The binder covered a mostly helical surface of a DUF302 domain-containing protein from Pseudomonadota, where proline, leucine, valine and methionine side chains lay among charged and polar ones.

Target sequence: MPNCHPSRVIRRGIAAVCAVLGLGASAQAHNALVTFDSARDVAQTVAHLREGLIEQGMTLFAEIDHAAAARTAGLSMPPTRVLIFGNPRAGTPLMLAAPDVALDLPLRVLVRERAGRVEVLMHTVADLGLPAHLQERLAPVIDLVGKRVAQK

Starting minibinder, 94 residues: SKLLEKLAAKIRKLVAKVKAAKAAAPTGSKEAKALRRKLFELYEALGYIDVIIDQIKKGVGPQFSDEELGEIYKAAAKLDPGFGEIFKEWLEEQ

Modelled complex:
Amino acid sequence: MPNCHPSRVIRRGIAAVCAVLGLGASAQAHNALVTFDSARDVAQTVAHLREGLIEQGMTLFAEIDHAAAARTAGLSMPPTRVLIFGNPRAGTPLMLAAPDVALDLPLRVLVRERAGRVEVLMHTVADLGLPAHLQERLAPVIDLVGKRVAQK
Amino acid sequence: SKLLEKLAAKIRKLVAKVKAAKAAAPTGSKEAKALRRKLFELYEALGYIDVIIDQIKKGVGPQFSDEELGEIYKAAAKLDPGFGEIFKEWLEEQ
Repeated sequence: MPNCHPSRVIRRGIAAVCAVLGLGASAQAHNALVTFDSARDVAQTVAHLREGLIEQGMTLFAEIDHAAAARTAGLSMPPTRVLIFGNPRAGTPLMLAAPDVALDLPLRVLVRERAGRVEVLMHTVADLGLPAHLQERLAPVIDLVGKRVAQK
Repeated sequence: SKLLEKLAAKIRKLVAKVKAAKAAAPTGSKEAKALRRKLFELYEALGYIDVIIDQIKKGVGPQFSDEELGEIYKAAAKLDPGFGEIFKEWLEEQ
């Protein structure tokens, strides 16, 4: 459903009332994404990212291959991989300060083929429920991913 | 506690300098990558300091001995000589 509000206070007030009444019981969404285009295929993009993340001090905790998992279920989908990565030295203080962020850490990056293009996606840091001064500590990670994807 | 807050303030100023230097560096250069790595290290140090300050305020008791705090300051000093001055002040107050 399009959510085009022409910036009128009355319309925002109505939306707030609906939210209070629980009409949109789905809370927030992880809708805000940072997207980078890759000139490499999915496998090459993942390998390139893995190297860059490790070079900059990140630990790779896991890799998920959704297309491979789909095949075990007898289904087919385009190449779609998720890297789960982080740094406990950085993440632990964040989780102690804002315990609920443990739901969304370590960070994830999605690498997928769609419509003939390879895309690299992450959630924005703003969606993690951290105070702004703590969010800025994660901004360099988004920069790292974007710059690595663009690097030749 | 006051010394730790002074150290945190110094680290935040250094973060601002490193962010500016990184923005001026050529994209993808060895310099830009090194400055990003330094930025990660500064944020790690801030995180540890935040934890220590919070524990002192809560009266939980020290999780870090004076020796461990000294090692944290020594590591920070390798990132910038200005931390060496703060570390010297810390040693003199012990």

All structures and binding outcomes here were computed, and none was tested experimentally.

The first step, p.Arg36Phe, fell in the binder's second helix, where the arginine hydrogen-bonded to target Gln56, formed a salt bridge with Asp143 and touched Leu144. Predicted affinity improved, and the variant became the current lead. The ring lay against target Gln56, Met58, Pro140 and Leu144, suggesting that covering this largely nonpolar patch was worth more than the arginine's polar bonds.

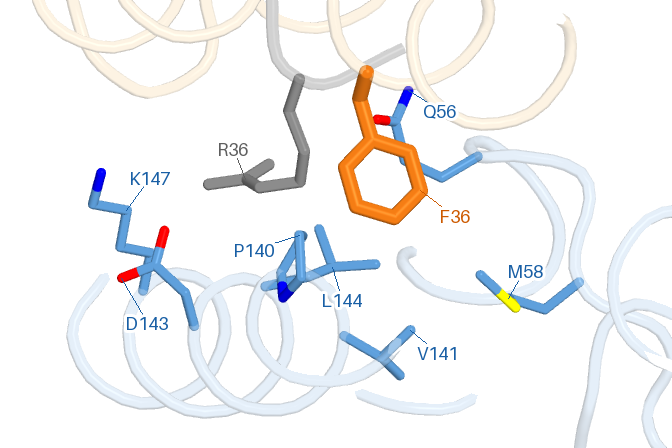
Binder p.Arg36Phe, with the old side chain gray, the new one orange, and target residues including Gln56, Met58, Pro140 and Leu144 blue. Each close-up shows one of several predicted models, with close polar atoms joined by dashes; the text counts only contacts that most of the models share.

Next, p.Phe36Leu replaced the ring on that patch with a smaller hydrophobe. Against the current lead, it lost on predicted affinity. Leucine kept target Gln56 and Leu144 but not Met58 or Pro140, probably because it could not span the patch.

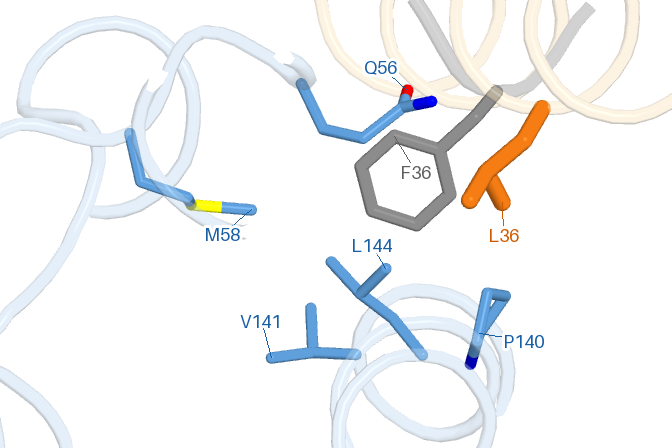
Binder p.Phe36Leu beside target Gln56, Met58, Pro140 and Leu144.

The substitution p.Arg37Asn shortened a side chain that hydrogen-bonded to the backbone of target Glu55 and leaned on Gln56. It did not appreciably move modelled binding and was set aside. Asparagine hydrogen-bonded to Gln56 instead, perhaps an even trade.

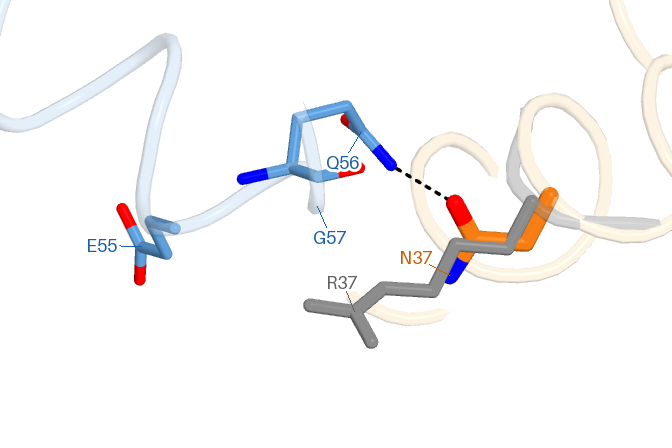
Binder p.Arg37Asn beside target Glu55, Gln56 and Gly57.

With p.Phe36Met, a flexible chain replaced the ring between target Gln56, Met58, Pro140 and Leu144. The variant was predicted to perform worse than the current lead. Methionine reached Gln56, Asp143 and Leu144 but, like leucine, missed Met58 and Pro140, so hydrophobicity alone seemed insufficient.

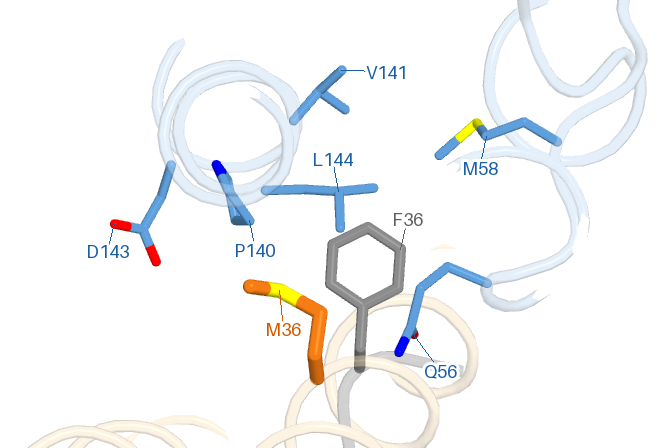
Binder p.Phe36Met among target Gln56, Met58, Pro140, Asp143 and Leu144.

The same ring and its packing were exchanged for a β-branched residue in p.Phe36Ile. The prediction was a large impairment. No reliable bound arrangement emerged, leaving no contacts to interpret, although branching near the backbone may have suited neither helix nor patch.

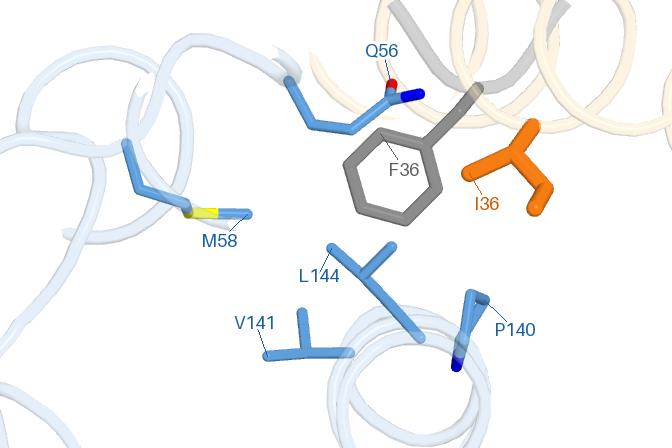
Binder p.Phe36Ile with target Gln56, Met58, Pro140 and Leu144.

In a binder loop, p.Thr27Gln lengthened a residue resting on target Lys147. Predicted affinity was essentially unaltered, and threonine stayed. Glutamine touched the same lysine, apparently gaining nothing from its reach.

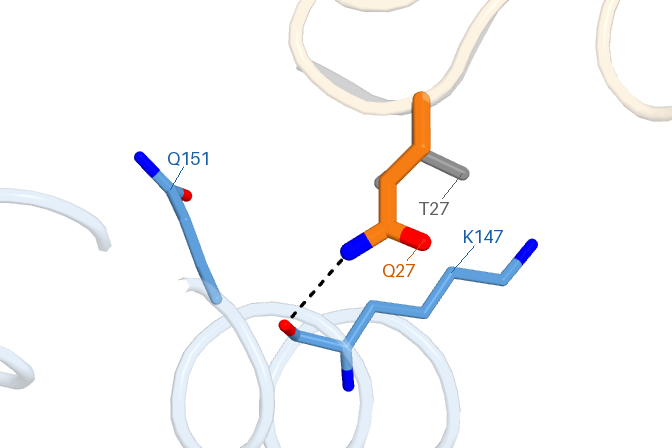
Binder p.Thr27Gln near target Lys147 and Gln151.

The next step combined p.Phe36Tyr, on the patch around target Met58 and Pro140, with p.Tyr43Ile, where tyrosine lay against target Arg137. The pair lost to the current lead on computed affinity. Binder Tyr36 hydrogen-bonded to target Asp143 and kept only Leu144 of its former partners, while binder Ile43 still touched Arg137. The hydroxyl may have drawn the ring off the patch, but the two effects could not be separated.

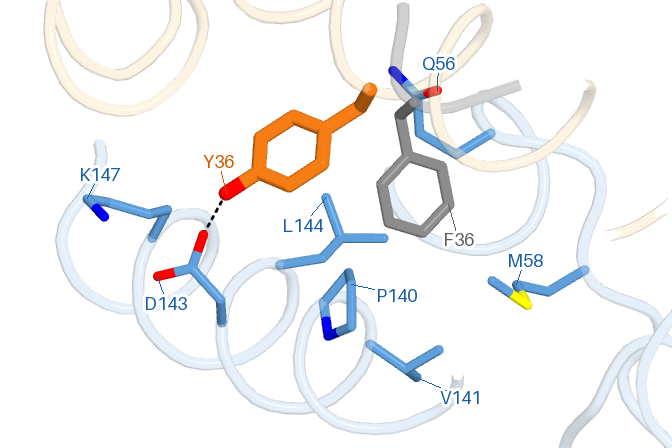
Binder p.Phe36Tyr among target Met58, Pro140, Asp143 and Leu144.

Farther along the second helix, p.Val51Ile enlarged a side chain touching target Leu96 and Ala97. It made little difference to expected binding and was not kept. Isoleucine met target Pro93 and Leu96 while binder Phe64 lost its Leu96 contact, so packing seemed merely redistributed.

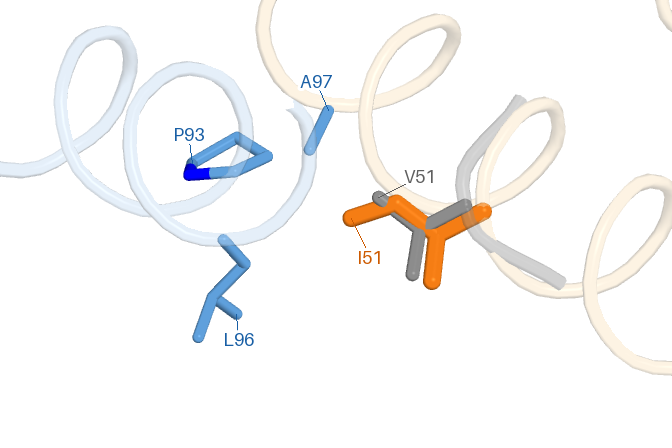
Binder p.Val51Ile beside target Pro93, Leu96 and Ala97.

Then p.Leu14Glu and p.Gly47Thr came together. Leu14, in the binder's first helix, had no persistent target contact, and Gly47 only grazed target Pro93 and Arg137. The variant was predicted to outperform the current lead, and both substitutions were carried forward. Thr47 nestled against target Pro93 and Leu94 and hydrogen-bonded to Arg137, whereas Glu14 also lacked a steady partner. The contacts pointed toward threonine filling a gap, but neither substitution was tried alone.

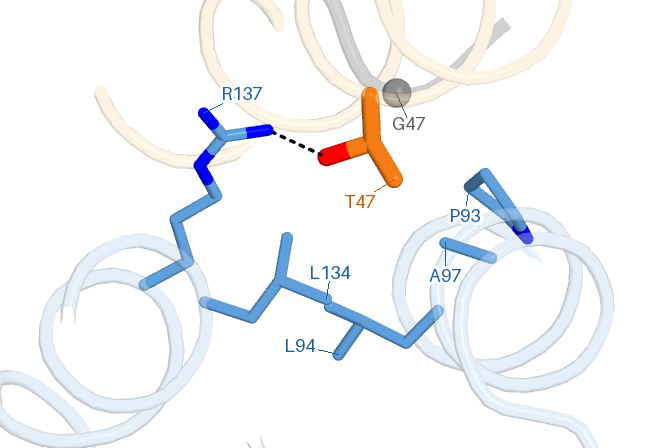
Binder p.Gly47Thr among target Pro93, Leu94 and Arg137.

The substitution p.Tyr48Leu removed a ring lying on target Pro93. The models indicated a probable impairment. Leucine still touched Pro93, and binder Glu44 gained a contact with target Ala90, so the contacts did not explain the loss.

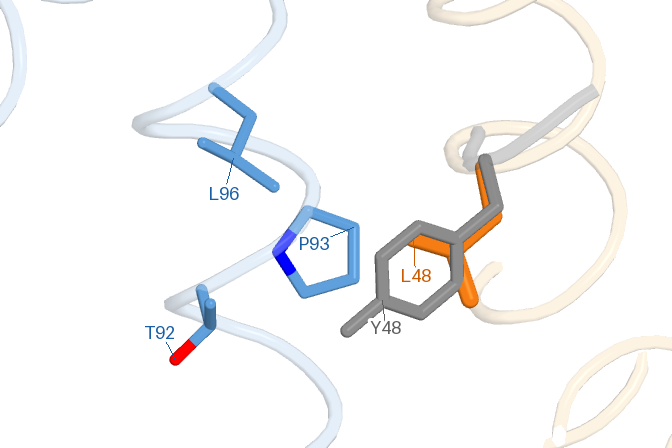
Binder p.Tyr48Leu beside target Thr92, Pro93 and Leu96.

With p.Leu46Glu, an acid replaced a leucine resting against target Arg137. Predicted affinity stayed in the same class, and leucine was retained. Glutamate kept the contact and added a salt bridge, while binder Tyr43 gained a hydrogen bond to target Glu136. The cost of stripping water from these groups may have cancelled the benefit.

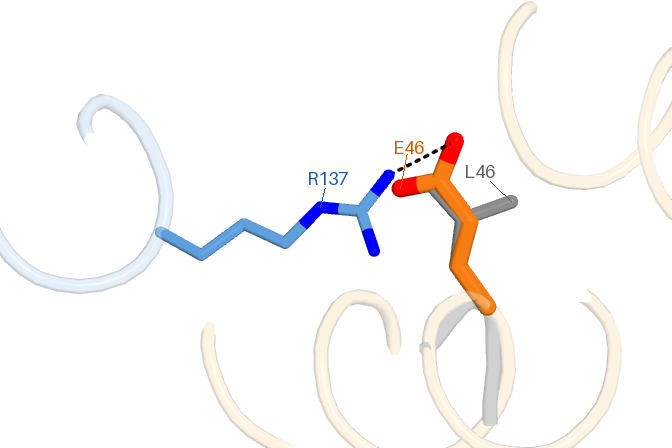
Binder p.Leu46Glu beside target Arg137.

The substitution p.Phe36His altered a ring that by then touched target Val141 as well as Gln56, Met58, Pro140 and Leu144. Against the current lead, it lost heavily on predicted affinity. Histidine hydrogen-bonded to the Pro140 backbone and contacted Pro140, Asp143 and Leu144, giving up Gln56, Met58 and Val141. A smaller, polar ring was presumably a poor cover for this patch.

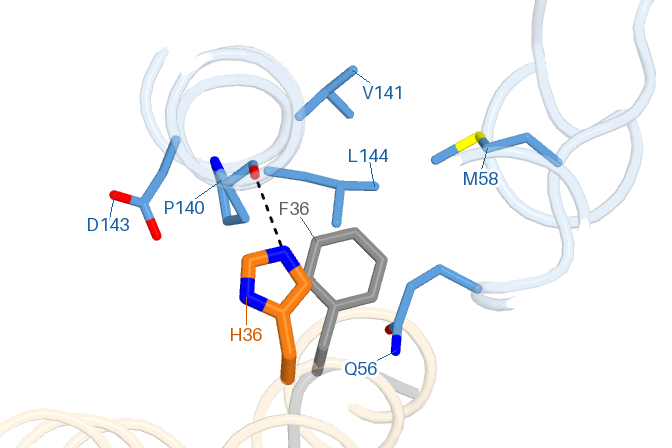
Binder p.Phe36His among target Met58, Pro140, Val141 and Asp143.

Next, p.Tyr43Met replaced the ring lying against target Arg137. It impaired modelled binding. Methionine preserved that contact, but binder Phe36 lost target Gln56 and Met58, hinting that tyrosine helped seat the helix.

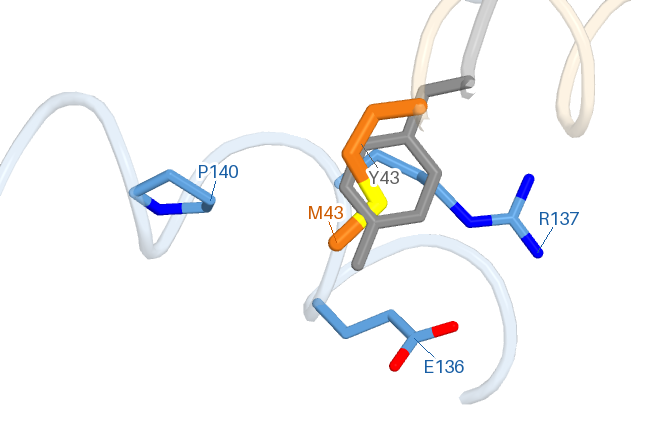
Binder p.Tyr43Met beside target Glu136, Arg137 and Pro140.

In p.Tyr48Phe, the residue on target Pro93 gave up only its hydroxyl. The variant was predicted to perform far worse than the current lead. The ring still met Pro93, while binder Phe40 left target Pro140 and picked up Met58 and Asn87. No hydrogen bond from the hydroxyl to the target had been evident, so the size of the loss remained unexplained.

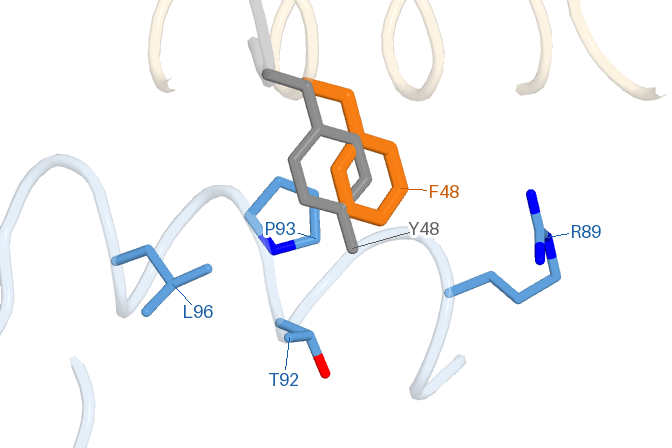
Binder p.Tyr48Phe near target Arg89, Thr92, Pro93 and Leu96.

The loop substitution p.Phe64Pro removed a ring that touched target Leu96. The computed result was a severe impairment, and the binder could not be placed with confidence. Proline may have both sacrificed packing and distorted the loop.

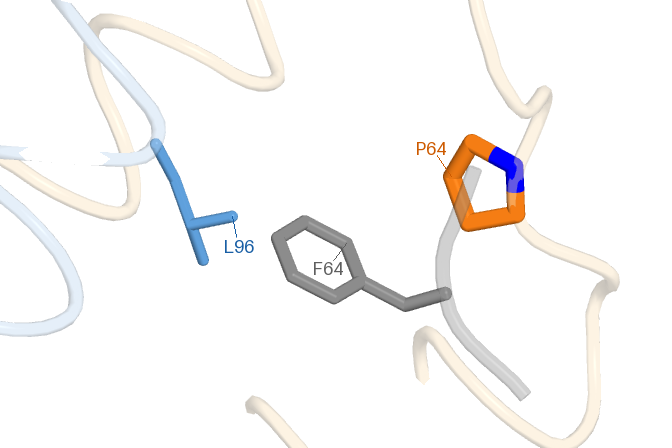
Binder p.Phe64Pro, laid onto the earlier design's pose, beside target Leu96.

In the first helix, p.Lys22Leu removed a charge that paired with target Asp143 but also sat near target Lys147. Expected affinity was about unchanged, and lysine stayed. Leucine scarcely reached either residue, so losing an attraction and a repulsion together may have evened out.

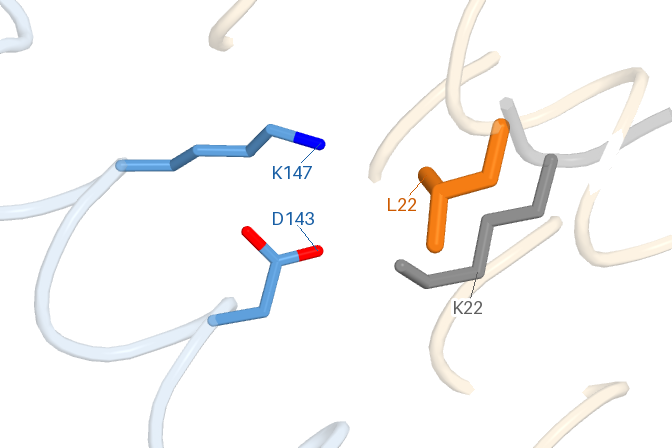
Binder p.Lys22Leu near target Asp143 and Lys147.

The substitution p.Phe40Met replaced a ring contacting target Ala90, Arg137, Pro140 and Val141. Against the current lead, it won on predicted affinity and was kept. Methionine touched only Pro140 and Val141, but binder Arg37 gained a hydrogen bond to target Gln56, and binder Tyr43 reached target Glu136. The slimmer, more flexible chain may have let its neighbours settle.

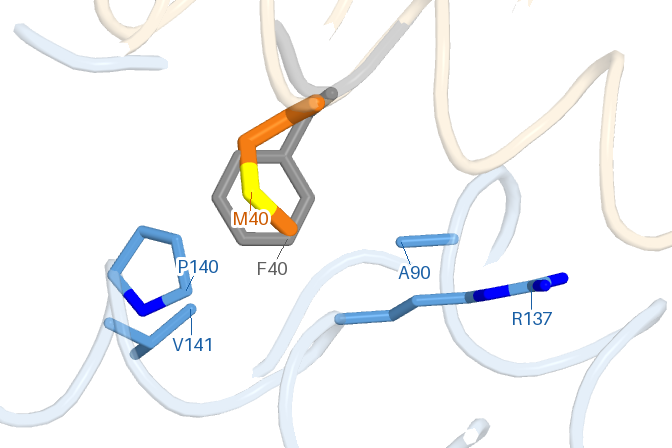
Binder p.Phe40Met among target Ala90, Arg137, Pro140 and Val141.

That variant was the best overall, carrying p.Leu14Glu, p.Arg36Phe, p.Phe40Met and p.Gly47Thr. It was predicted to bind far better than the start, with a confidently modelled interface.

Final sequence: SKLLEKLAAKIRKEVAKVKAAKAAAPTGSKEAKALFRKLMELYEALTYIDVIIDQIKKGVGPQFSDEELGEIYKAAAKLDPGFGEIFKEWLEEQ

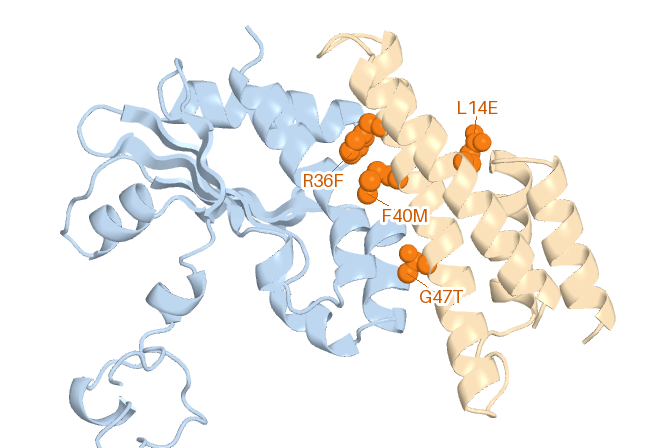
The final complex, with the target pale blue, the binder pale orange and side chains that differ from the start as orange spheres.

The predictions favored an interface carried by the binder's second helix. Position 36 did best with phenylalanine, a broad nonpolar ring spanning target Met58, Pro140, Val141 and Leu144, and position 40 with flexible methionine against Pro140 and Val141. Threonine at 47, favored together with glutamate at 14, combined packing on target Pro93 and Leu94 with a hydrogen bond to Arg137. The models also favored keeping binder Tyr43 on target Glu136 and Arg137, binder Tyr48 on Pro93 and binder Phe64 on Leu96.

They disfavored aliphatic, polar or charged side chains at binder position 36, especially isoleucine and histidine, along with methionine at 43, leucine or phenylalanine at 48 and proline at 64. Positions 22, 27, 37, 46 and 51 each tolerated the one alternative tried, and even an extra salt bridge to target Arg137 brought no clear predicted gain.